Glu19 is the target residue to watch. It sits on a helix, carries a negative charge, and is touched by five residues of the starting binder: Leu33, Tyr37, Leu50, Arg95 and Asn97. The target is a DUF465 domain-containing protein from Pseudomonadota, and the binder is a nanobody. Every structure and every binding outcome here is inferred by computation; nothing has been measured.

Target sequence: MFADKEELIRQELYELQMEHQALDAMIHRMAGEATVDQLQIRRLKKTKLRLKDRIEHLRSELIPDLDA

Starting binder sequence: DVQLQASGGGSVQAGGSLRLSCVASQNTKEEELMGWYRQVPGSQRERVALIEPQVPVVAGSVEGRFTISRDNAKNSIYLQMNNLKPEDSAVYYCRANGGVSYWGQGTQVTVSS

A model of the two together, with the target as the first chain:
């Protein structure tokens, strides 16, 4: 079954949102621990930001121009 | 261009163990988020475990039973599945997300009671 471009974007958005939520939860858990690896937290935050940027980009491809 | 090859699926009895492997055909960048998803027909894919780059994030439903690991020298991730239950039966997919998303073709895991 073939999916159109909009459907593929929505599927990717779903996966990216789940990954963003998982990383966010892990970052919060790590930040609350008595011994924390700050380098690992910084890398997770960088990845979380990249996912957020990708999510916002894909959302903009689905939303028509507001002036329309 | 990255291709992901998942293997290690099969049939086991409840309580058994399996180890899934996922090998990338070309270099995986160290900052790539990788992981395992599973899908039962008619449902959305469910996140099972992620790793970034060496920090595992395991779904609550399999915590304590499944362990994800990563070997950058072999361009591979692994999923050690212990104490398997019938509800773990699904097609397991490997995923890599480093700015572009890649999915493997999947490997079937069947757990009989």
């Amino acid at each position: 079954m073939f999916a159109d471009k909009e459907e593929l974007i929505r599927q990717e958005l779903y996966e990216l949102q789940m990954e963003h939520q998982a990383l966010d939860a892990m970052i919060h858990r790590m930040a609350g621990e008595a011994t924390v690896d700050q380098l690992q937290i910084r890398r997770l935050k960088k990845t979380k930001l990249r996912l957020k940027d990708r999510i916002e980009h894909l959302r903009s491809e689905l939303i028509p121009d507001l002036d329309a | 261009d990255v291709q992901l090859q998942a293997s290690g699926g099969g049939s086991v009895q409840a309580g058994g163990s399996l180890r899934l492997s996922c090998v990338a055909s070309q270099n995986t960048k160290e900052e790539e988020l990788m992981g395992w998803y599973r899908q039962v027909p008619g449902s959305q894919r469910e996140r099972v475990a992620l790793i970034e780059p060496q920090v595992p994030v395991v779904a609550g439903s399999v915590e304590g039973r499944f362990t994800i690991s990563r070997d950058n020298a072999k361009n591979s991730i692994y999923l050690q599945m212990n104490n398997l239950k019938p509800e773990d039966s699904a097609v397991y997919y490997c995923r890599a997300n480093g700015g572009v998303s890649y999915w493997g073709q999947g490997t079937q895991v069947t757990v009989s009671s």

Numbering runs sequentially along each chain, so the nanobody numbers follow no antibody scheme. Around Glu19, the target offers two more acids, Glu12 and Glu15, and a nonpolar patch of Ala22, Leu23 and Met26. Another helical stretch brings Arg43, Leu44, Thr47, Arg50, Leu51 and Arg54. In the starting binder, CDR2 lies mostly over the nonpolar side chains, while Arg95 in CDR3 forms salt bridges with Glu12 and Glu19. Each variant below is compared with the working design, which changes only when a variant is predicted to beat it.

## Variant 1: L50M/G98S/S101G

In the binder's CDR2, Leu50 rests against target Glu19. In CDR3, Ser101 hydrogen-bonds to target Glu12, while Gly98 has no steady contact. With all three swapped, does predicted binding go down?

Yes, it goes down, and by a large margin. The model finds no dependable placement for this variant, so its new contacts can't be read. One plausible factor is S101G, since glycine has no side chain to offer Glu12, but three swaps together can't be separated. The starting binder remains the working design.

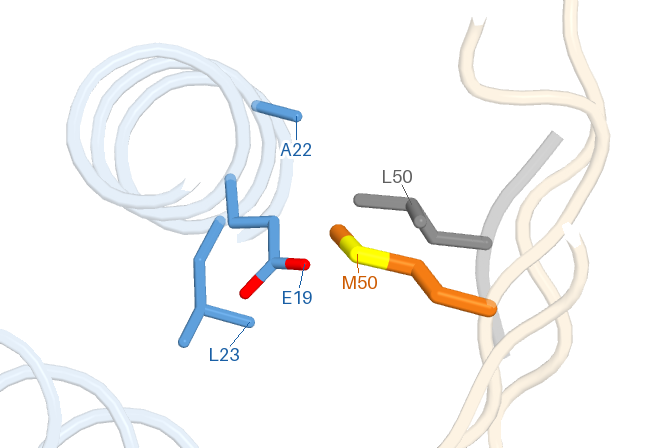
Close-up of L50M, with the old side chain gray, the new one orange, and target residues Glu19, Ala22 and Leu23 blue. The close-ups each come from a single predicted structure, whose polar contacts are dashed; the text follows the consensus of the predictions, so the two can differ.

## Variant 2: V55Q/R95M/G98E

Val55 in CDR2 lies against target Gln40 and Leu44. Arg95 in CDR3 pairs with target Glu12 and Glu19, and Gly98 is again without steady contact. Would these swaps leave the binder binding any differently from the working design?

Yes, far more weakly, according to the prediction. No trustworthy interface emerges. Methionine has neither a charge nor a hydrogen-bonding group to offer the two acids, which may contribute, though the other swaps could matter as much. The working design stays.

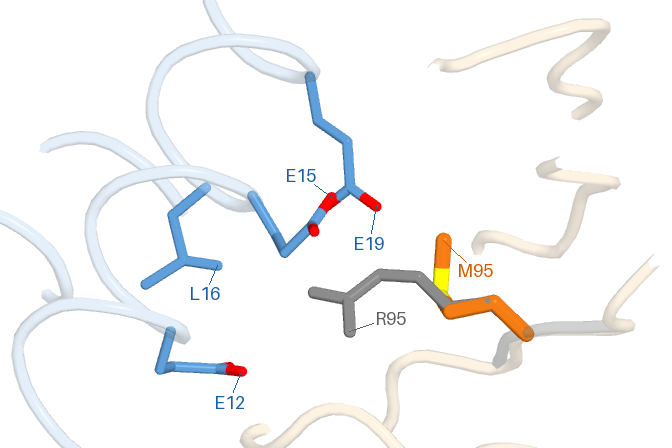
Close-up of R95M, laid onto the earlier design's pose, near target residues Glu12, Glu15, Leu16 and Glu19.

## Variant 3: E31Y/G99D/S101Y

Two of these binder residues use their backbones: Glu31 in CDR1 hydrogen-bonds to target Arg50, and Gly99 in CDR3 to target Arg54. Ser101 hydrogen-bonds to target Glu12. Are the three swaps, taken together, good or bad for binding?

Bad, and the predicted loss is large. The modelled complex is too uncertain to show what the new side chains touch. Both tyrosines are much bulkier than serine and bigger than glutamate, so crowding is a possible cause, but nothing here tests it. The working design is unchanged.

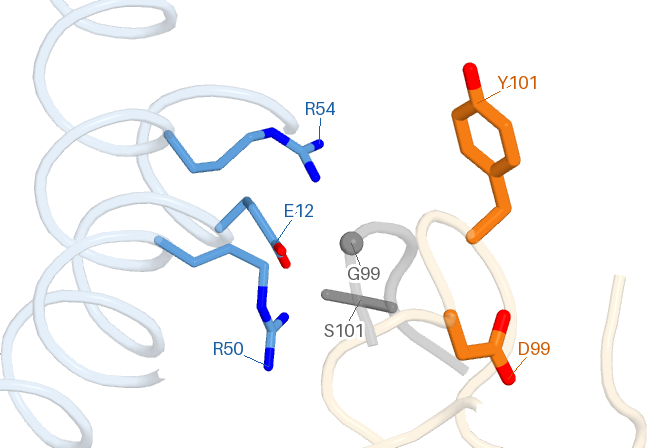
Close-up of S101Y and G99D, laid onto the earlier design's pose, near target residues Glu12, Arg50 and Arg54.

## Variant 4: E52V

Glu52 in the binder's CDR2 lies against target Leu44 and Thr47, and also hydrogen-bonds to Thr47. Rank this single swap against the working design: which is predicted to bind more strongly?

The variant appears much stronger. Val52 gives up the hydrogen bond but keeps Leu44 and Thr47 and adds target Leu23. Elsewhere, Arg95 loses its salt bridge with Glu12, and Gly99 its backbone hydrogen bond to Arg54. The likely reason is polarity: valine suits two leucines better than a charged glutamate does. E52V is carried forward.

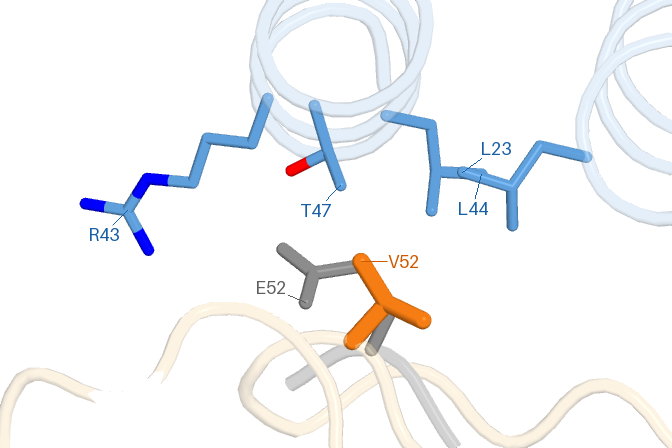
Close-up of E52V, near target residues Leu23, Arg43, Leu44 and Thr47.

## Variant 5: R95K

In the working design, the binder's Arg95 now contacts only Glu19 on the target, through a salt bridge and close packing. True or false: with lysine here, the binder no longer binds as well?

False; it is predicted to bind about as well. Lys95 keeps the salt bridge with Glu19 but not the packing, while the binder's Tyr37 settles against target Glu15. Both side chains are positively charged, which probably explains the even result. With no gain, the working design keeps Arg95.

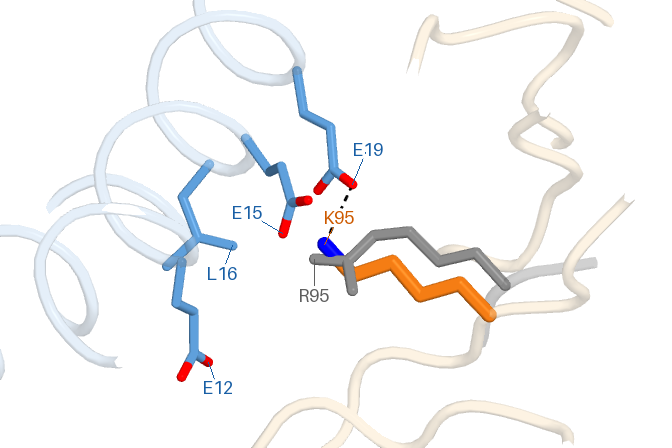
Close-up of R95K, near target residues Glu12, Glu15, Leu16 and Glu19.

## Variant 6: L33R

Leu33 in CDR1 leans on target Glu19. After an arginine replaces it, does predicted binding go down?

Yes, sharply. This is a single swap, so the loss belongs to it, yet the model gives no reliable new contacts. Opposite charges alone would favor arginine beside Glu19, so charge attraction doesn't decide the matter. Perhaps a long, charged side chain fits poorly where leucine sat. Leu33 stays in the working design.

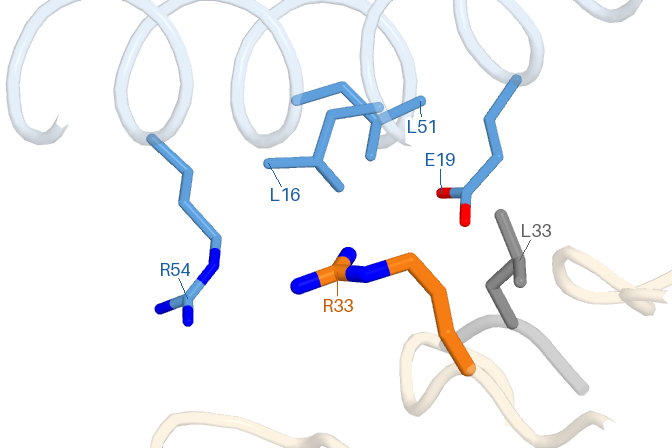
Close-up of L33R, near target residues Leu16, Glu19, Leu51 and Arg54.

## Variant 7: E32D/L50F/G99R

The binder's Glu32, in CDR1, packs against target Arg50 and forms a salt bridge with it. Leu50 rests on target Glu19, and Gly99 only grazes target Arg54. Would these swaps change predicted binding?

Yes, it becomes stronger. Asp32 keeps the salt bridge and adds a hydrogen bond and packing at target Thr47. Phe50 reaches Ala22 and Leu23 as well as Glu19, and Arg99 makes a backbone hydrogen bond to Arg54. Tyr37 gains contacts with Glu15, and Arg95 regains Glu12. Some contacts go: Gln44 with Tyr14, Val52 with Leu23, and Glu63 with Arg29. Phenylalanine's larger nonpolar surface may help, but the credit can't be divided. All three swaps join the working design.

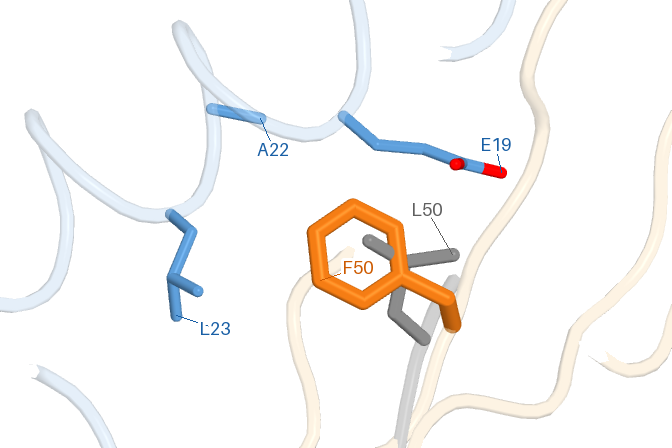
Close-up of L50F, near target residues Glu19, Ala22 and Leu23.

## Variant 8: V57N

Val57, in CDR2, covers target Ala22 and Met26. Is asparagine good or bad for binding here?

Bad, on this prediction: binding is plainly weaker. Asn57 still meets Met26 but loses Ala22. The binder's Phe50 picks up Met26, while Arg99 loses its backbone hydrogen bond to Arg54. A polar amide is probably a poorer match than valine for this nonpolar patch. Val57 is retained.

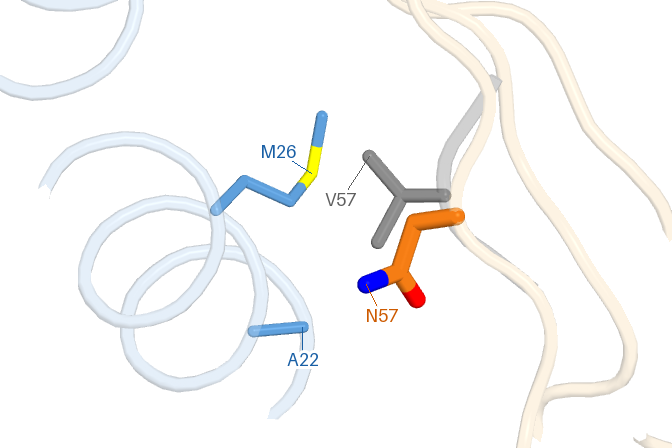
Close-up of V57N, near target residues Ala22 and Met26.

## Variant 9: L33Q/R95Y/R99N

Leu33 still rests on target Glu19. Arg95 forms salt bridges with target Glu12 and Glu19, though it also lies near the like-charged Arg54. Arg99 offers its backbone to Arg54. Which is predicted to bind more strongly, this variant or the working design?

The working design does, by a wide margin. The variant's modelled interface is too unsure to interpret, and the earlier contacts don't reveal which swap, or which pairing, does the damage. None of the three is kept.

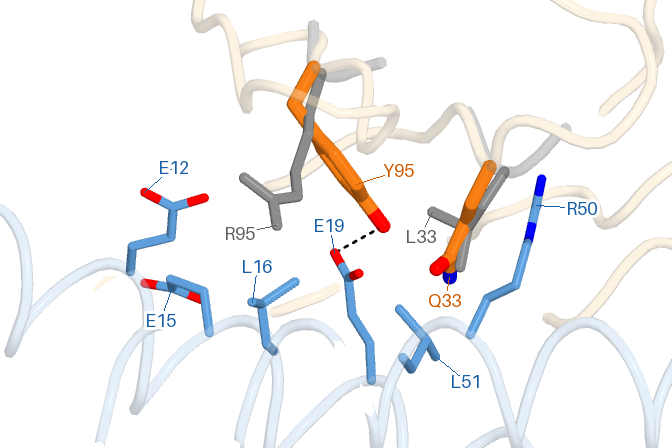
Close-up of R95Y and L33Q, near target residues Glu12, Glu15, Leu16, Glu19, Arg50 and Leu51.

## Variant 10: F50R/N97S/G98S

Phe50 covers target Glu19, Ala22 and Leu23. Asn97, in CDR3, hydrogen-bonds to target Glu19, Arg50 and Arg54, and Gly98 uses its backbone to reach Arg50. True or false: with these swaps, the binder no longer binds as well?

True; it is predicted to bind far less well. The new contacts can't be resolved. F50R trades an aromatic ring for a charge beside Ala22 and Leu23, a likely mismatch, but the CDR3 swaps may share the blame. The working design stands.

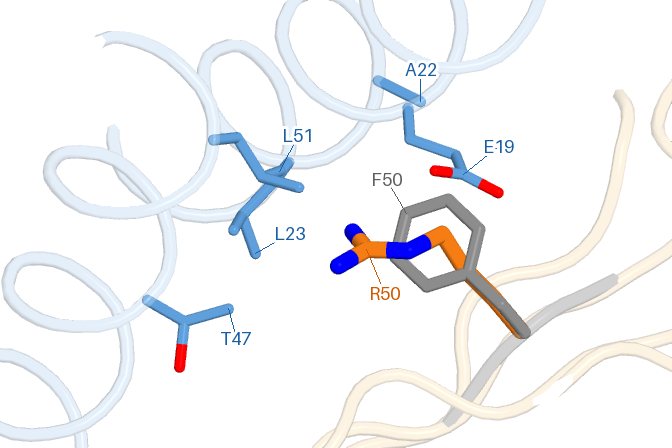
Close-up of F50R, laid onto the earlier design's pose, near target residues Glu19, Ala22, Leu23, Thr47 and Leu51.

## Variant 11: P56V/V100Y/S101N

Two of these binder residues sit at the margin: Pro56 just reaches target Met26, and Val100 just reaches target Arg54. Ser101 is busier, hydrogen-bonding to target Glu12 and Arg54. Does predicted binding go down after all three swaps?

Yes, by a large amount. The model commits to no clear arrangement. Such slight contacts at two of the positions don't explain so big a drop; added bulk in CDR3 is one possibility. The working design is untouched.

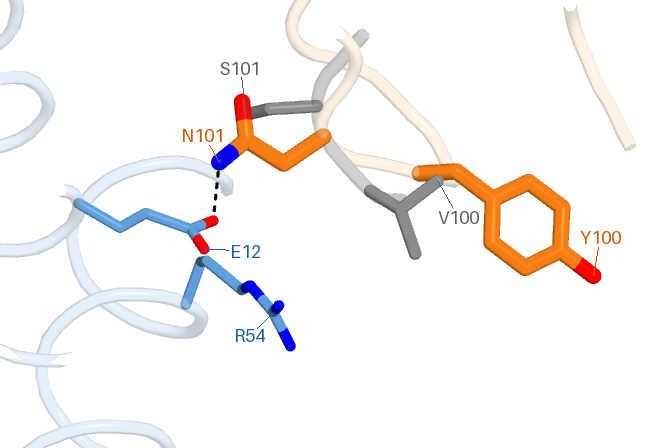
Close-up of S101N and V100Y, near target residues Glu12 and Arg54.

## Variant 12: L33Q/P53D/R95Y

L33Q and R95Y return, without R99N and with P53D. As before, Leu33 rests on target Glu19 and Arg95 pairs with Glu12 and Glu19. Pro53, in CDR2, has no steady contact. Does this variant bind differently from the working design?

Yes, more strongly, the model suggests. Gln33 and Tyr95 both hydrogen-bond to Glu19, and Tyr95 also packs there. Asp53 forms a salt bridge with target Arg43, and Glu31 forms one with Arg50. Lost are Gln44's packing on Tyr14, Asn97's bond to Arg54 and Ser101's to Glu12. Asp53's charge complements Arg43, a likely help, though the swaps aren't isolated. All three are carried forward.

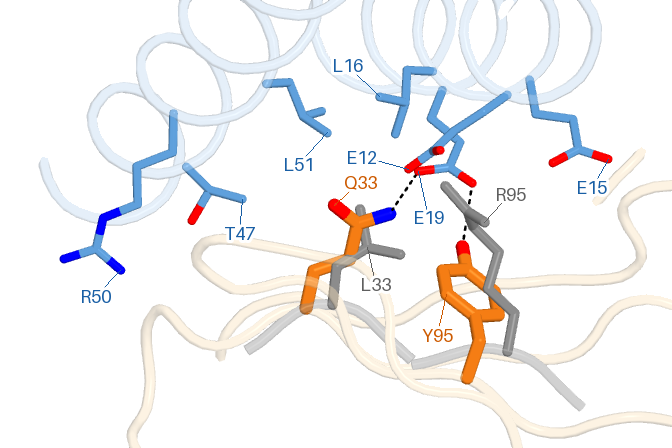
Close-up of R95Y and L33Q, near target residues Glu12, Glu15, Leu16, Glu19, Thr47, Arg50 and Leu51.

## Variant 13: E30L/E31F/Y95R

In CDR1, Glu30 lies against target Arg43, while Glu31 forms a salt bridge with Arg50 and a backbone hydrogen bond to Thr47. Tyr95 packs on and hydrogen-bonds to target Glu19. Are these swaps good or bad?

Bad: predicted binding is weaker. Leu30 and Phe31 hold no steady contact. Arg95 forms salt bridges with Glu12, Glu15 and Glu19, but again sits near Arg54, and Ser101 regains Glu12. Removing two acids that face target arginines may outweigh those gains. The working design remains.

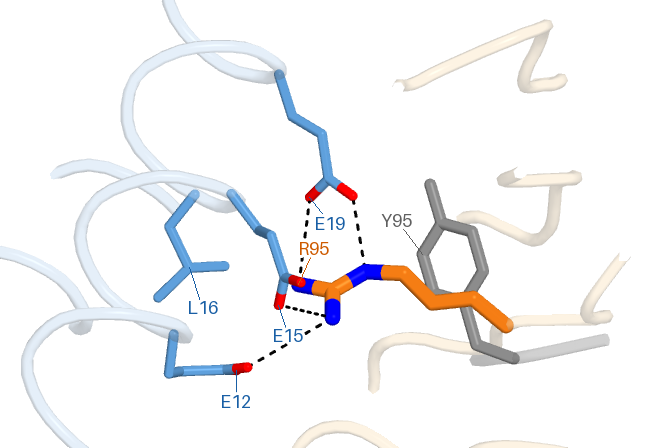
Close-up of Y95R, near target residues Glu12, Glu15, Leu16 and Glu19.

## Variant 14: V52I/D53G/V100A

Val52 covers target Leu44 and Thr47, Asp53 pairs with target Arg43, and Val100 touches Arg54 only slightly. Which is predicted to bind more strongly, variant or working design?

The working design does. Ile52 actually touches more, reaching Leu23, Arg43, Leu44 and Thr47. Gly53, however, has only a glancing contact with Arg43, and Ala100 has none that lasts. Glu31 loses its salt bridge with Arg50, and Phe50 leaves Ala22 and Leu23. Losing Asp53's charge is a reasonable suspect, not a proven one. No swap is kept.

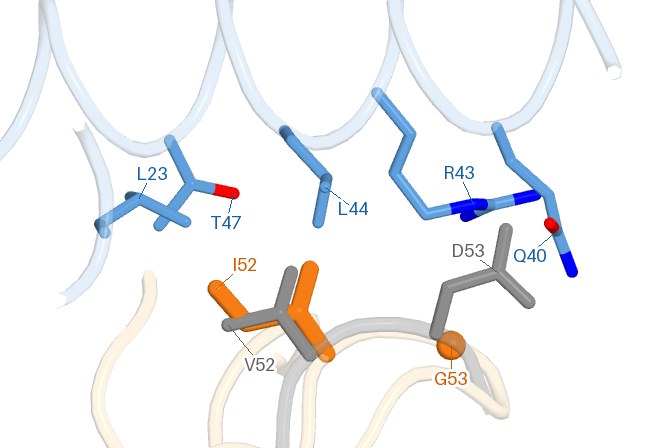
Close-up of V52I and D53G, near target residues Leu23, Gln40, Arg43, Leu44 and Thr47.

## Variant 15: V55W

Val55 nestles among target Met26, Met30, Gln40 and Leu44. True or false: with tryptophan here, the binder no longer binds as well?

True; binding is predicted to be weaker. Trp55 gains a hydrogen bond to Gln40 but loses Met26. Asn97 gains a hydrogen bond to Arg54, and Glu31 loses its salt bridge with Arg50. Tryptophan may simply be too large for this spot. Val55 stays.

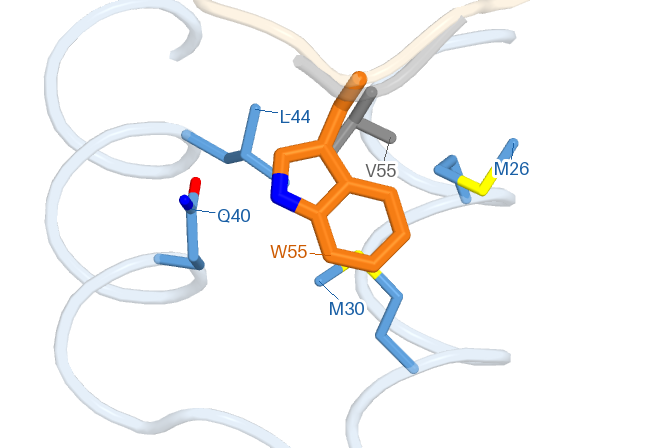
Close-up of V55W, near target residues Met26, Met30, Gln40 and Leu44.

## Variant 16: P56Q

Pro56 makes only a marginal contact with target Met26. Does replacing it with glutamine send predicted binding down?

No, it stays about level. Gln56 touches Met26 just as lightly, so little changes at the position itself. Asn97 again gains Arg54 while Glu31 loses Arg50, the same side effects seen with V55W. Those shifts alone therefore seem a poor explanation for that variant's loss. The working design keeps Pro56.

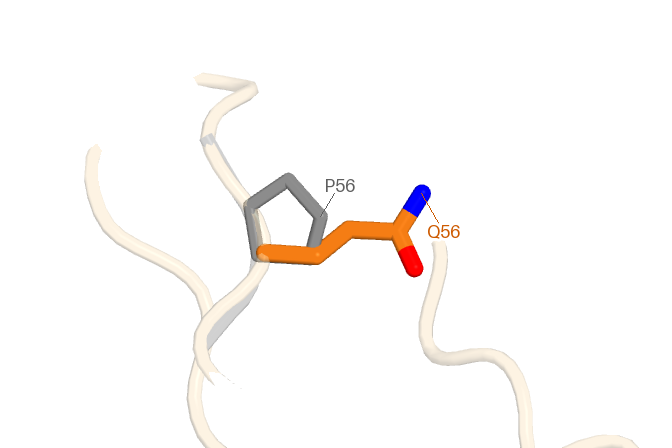
Close-up of P56Q, with no target residue close enough to be drawn.

## The design that remains

The strongest predicted binder is the design from L33Q/P53D/R95Y, which also carries E52V and E32D/L50F/G99R. It is predicted to bind far more strongly than the start.

Final binder sequence: DVQLQASGGGSVQAGGSLRLSCVASQNTKEEDQMGWYRQVPGSQRERVAFIVDQVPVVAGSVEGRFTISRDNAKNSIYLQMNNLKPEDSAVYYCYANGRVSYWGQGTQVTVSS

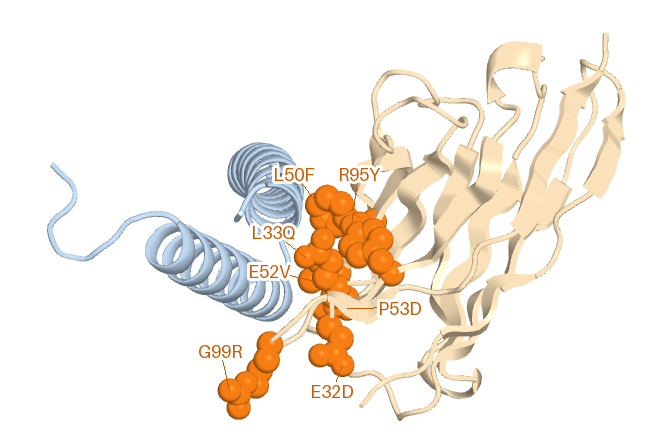
The whole final complex, with the target pale blue, the binder pale orange, and side chains that differ from the start shown as orange spheres.

## What this target wants from a binder

The predictions favor a nonpolar CDR2 over the target's nonpolar patch. Position 52 has the clearest lesson: valine alone beats glutamate. Valine also outperforms asparagine at 57 and tryptophan at 55, so compact nonpolar side chains look best there. Phenylalanine at 50 belongs to an improved combination, and arginine there to a failed one, so an aromatic residue is a sensible but unisolated choice.

Around the patch, charges should be matched. Acids at 30, 31, 32 and 53 face target Arg43 or Arg50, and the variants that remove them at 30, 31 or 53 fare worse, always alongside other swaps.

Glu19 accepts more than one solution. At 95, arginine and lysine are equivalent in one background, while tyrosine works in the final one; methionine appears only in a failed combination. At 33, avoid arginine; glutamine succeeds in one combination and fails in another, so its context matters. In CDR3, Asn97 and Ser101 supply small polar contacts, and every combination altering them is predicted to do worse. Position 56 tolerates glutamine and offers little to gain.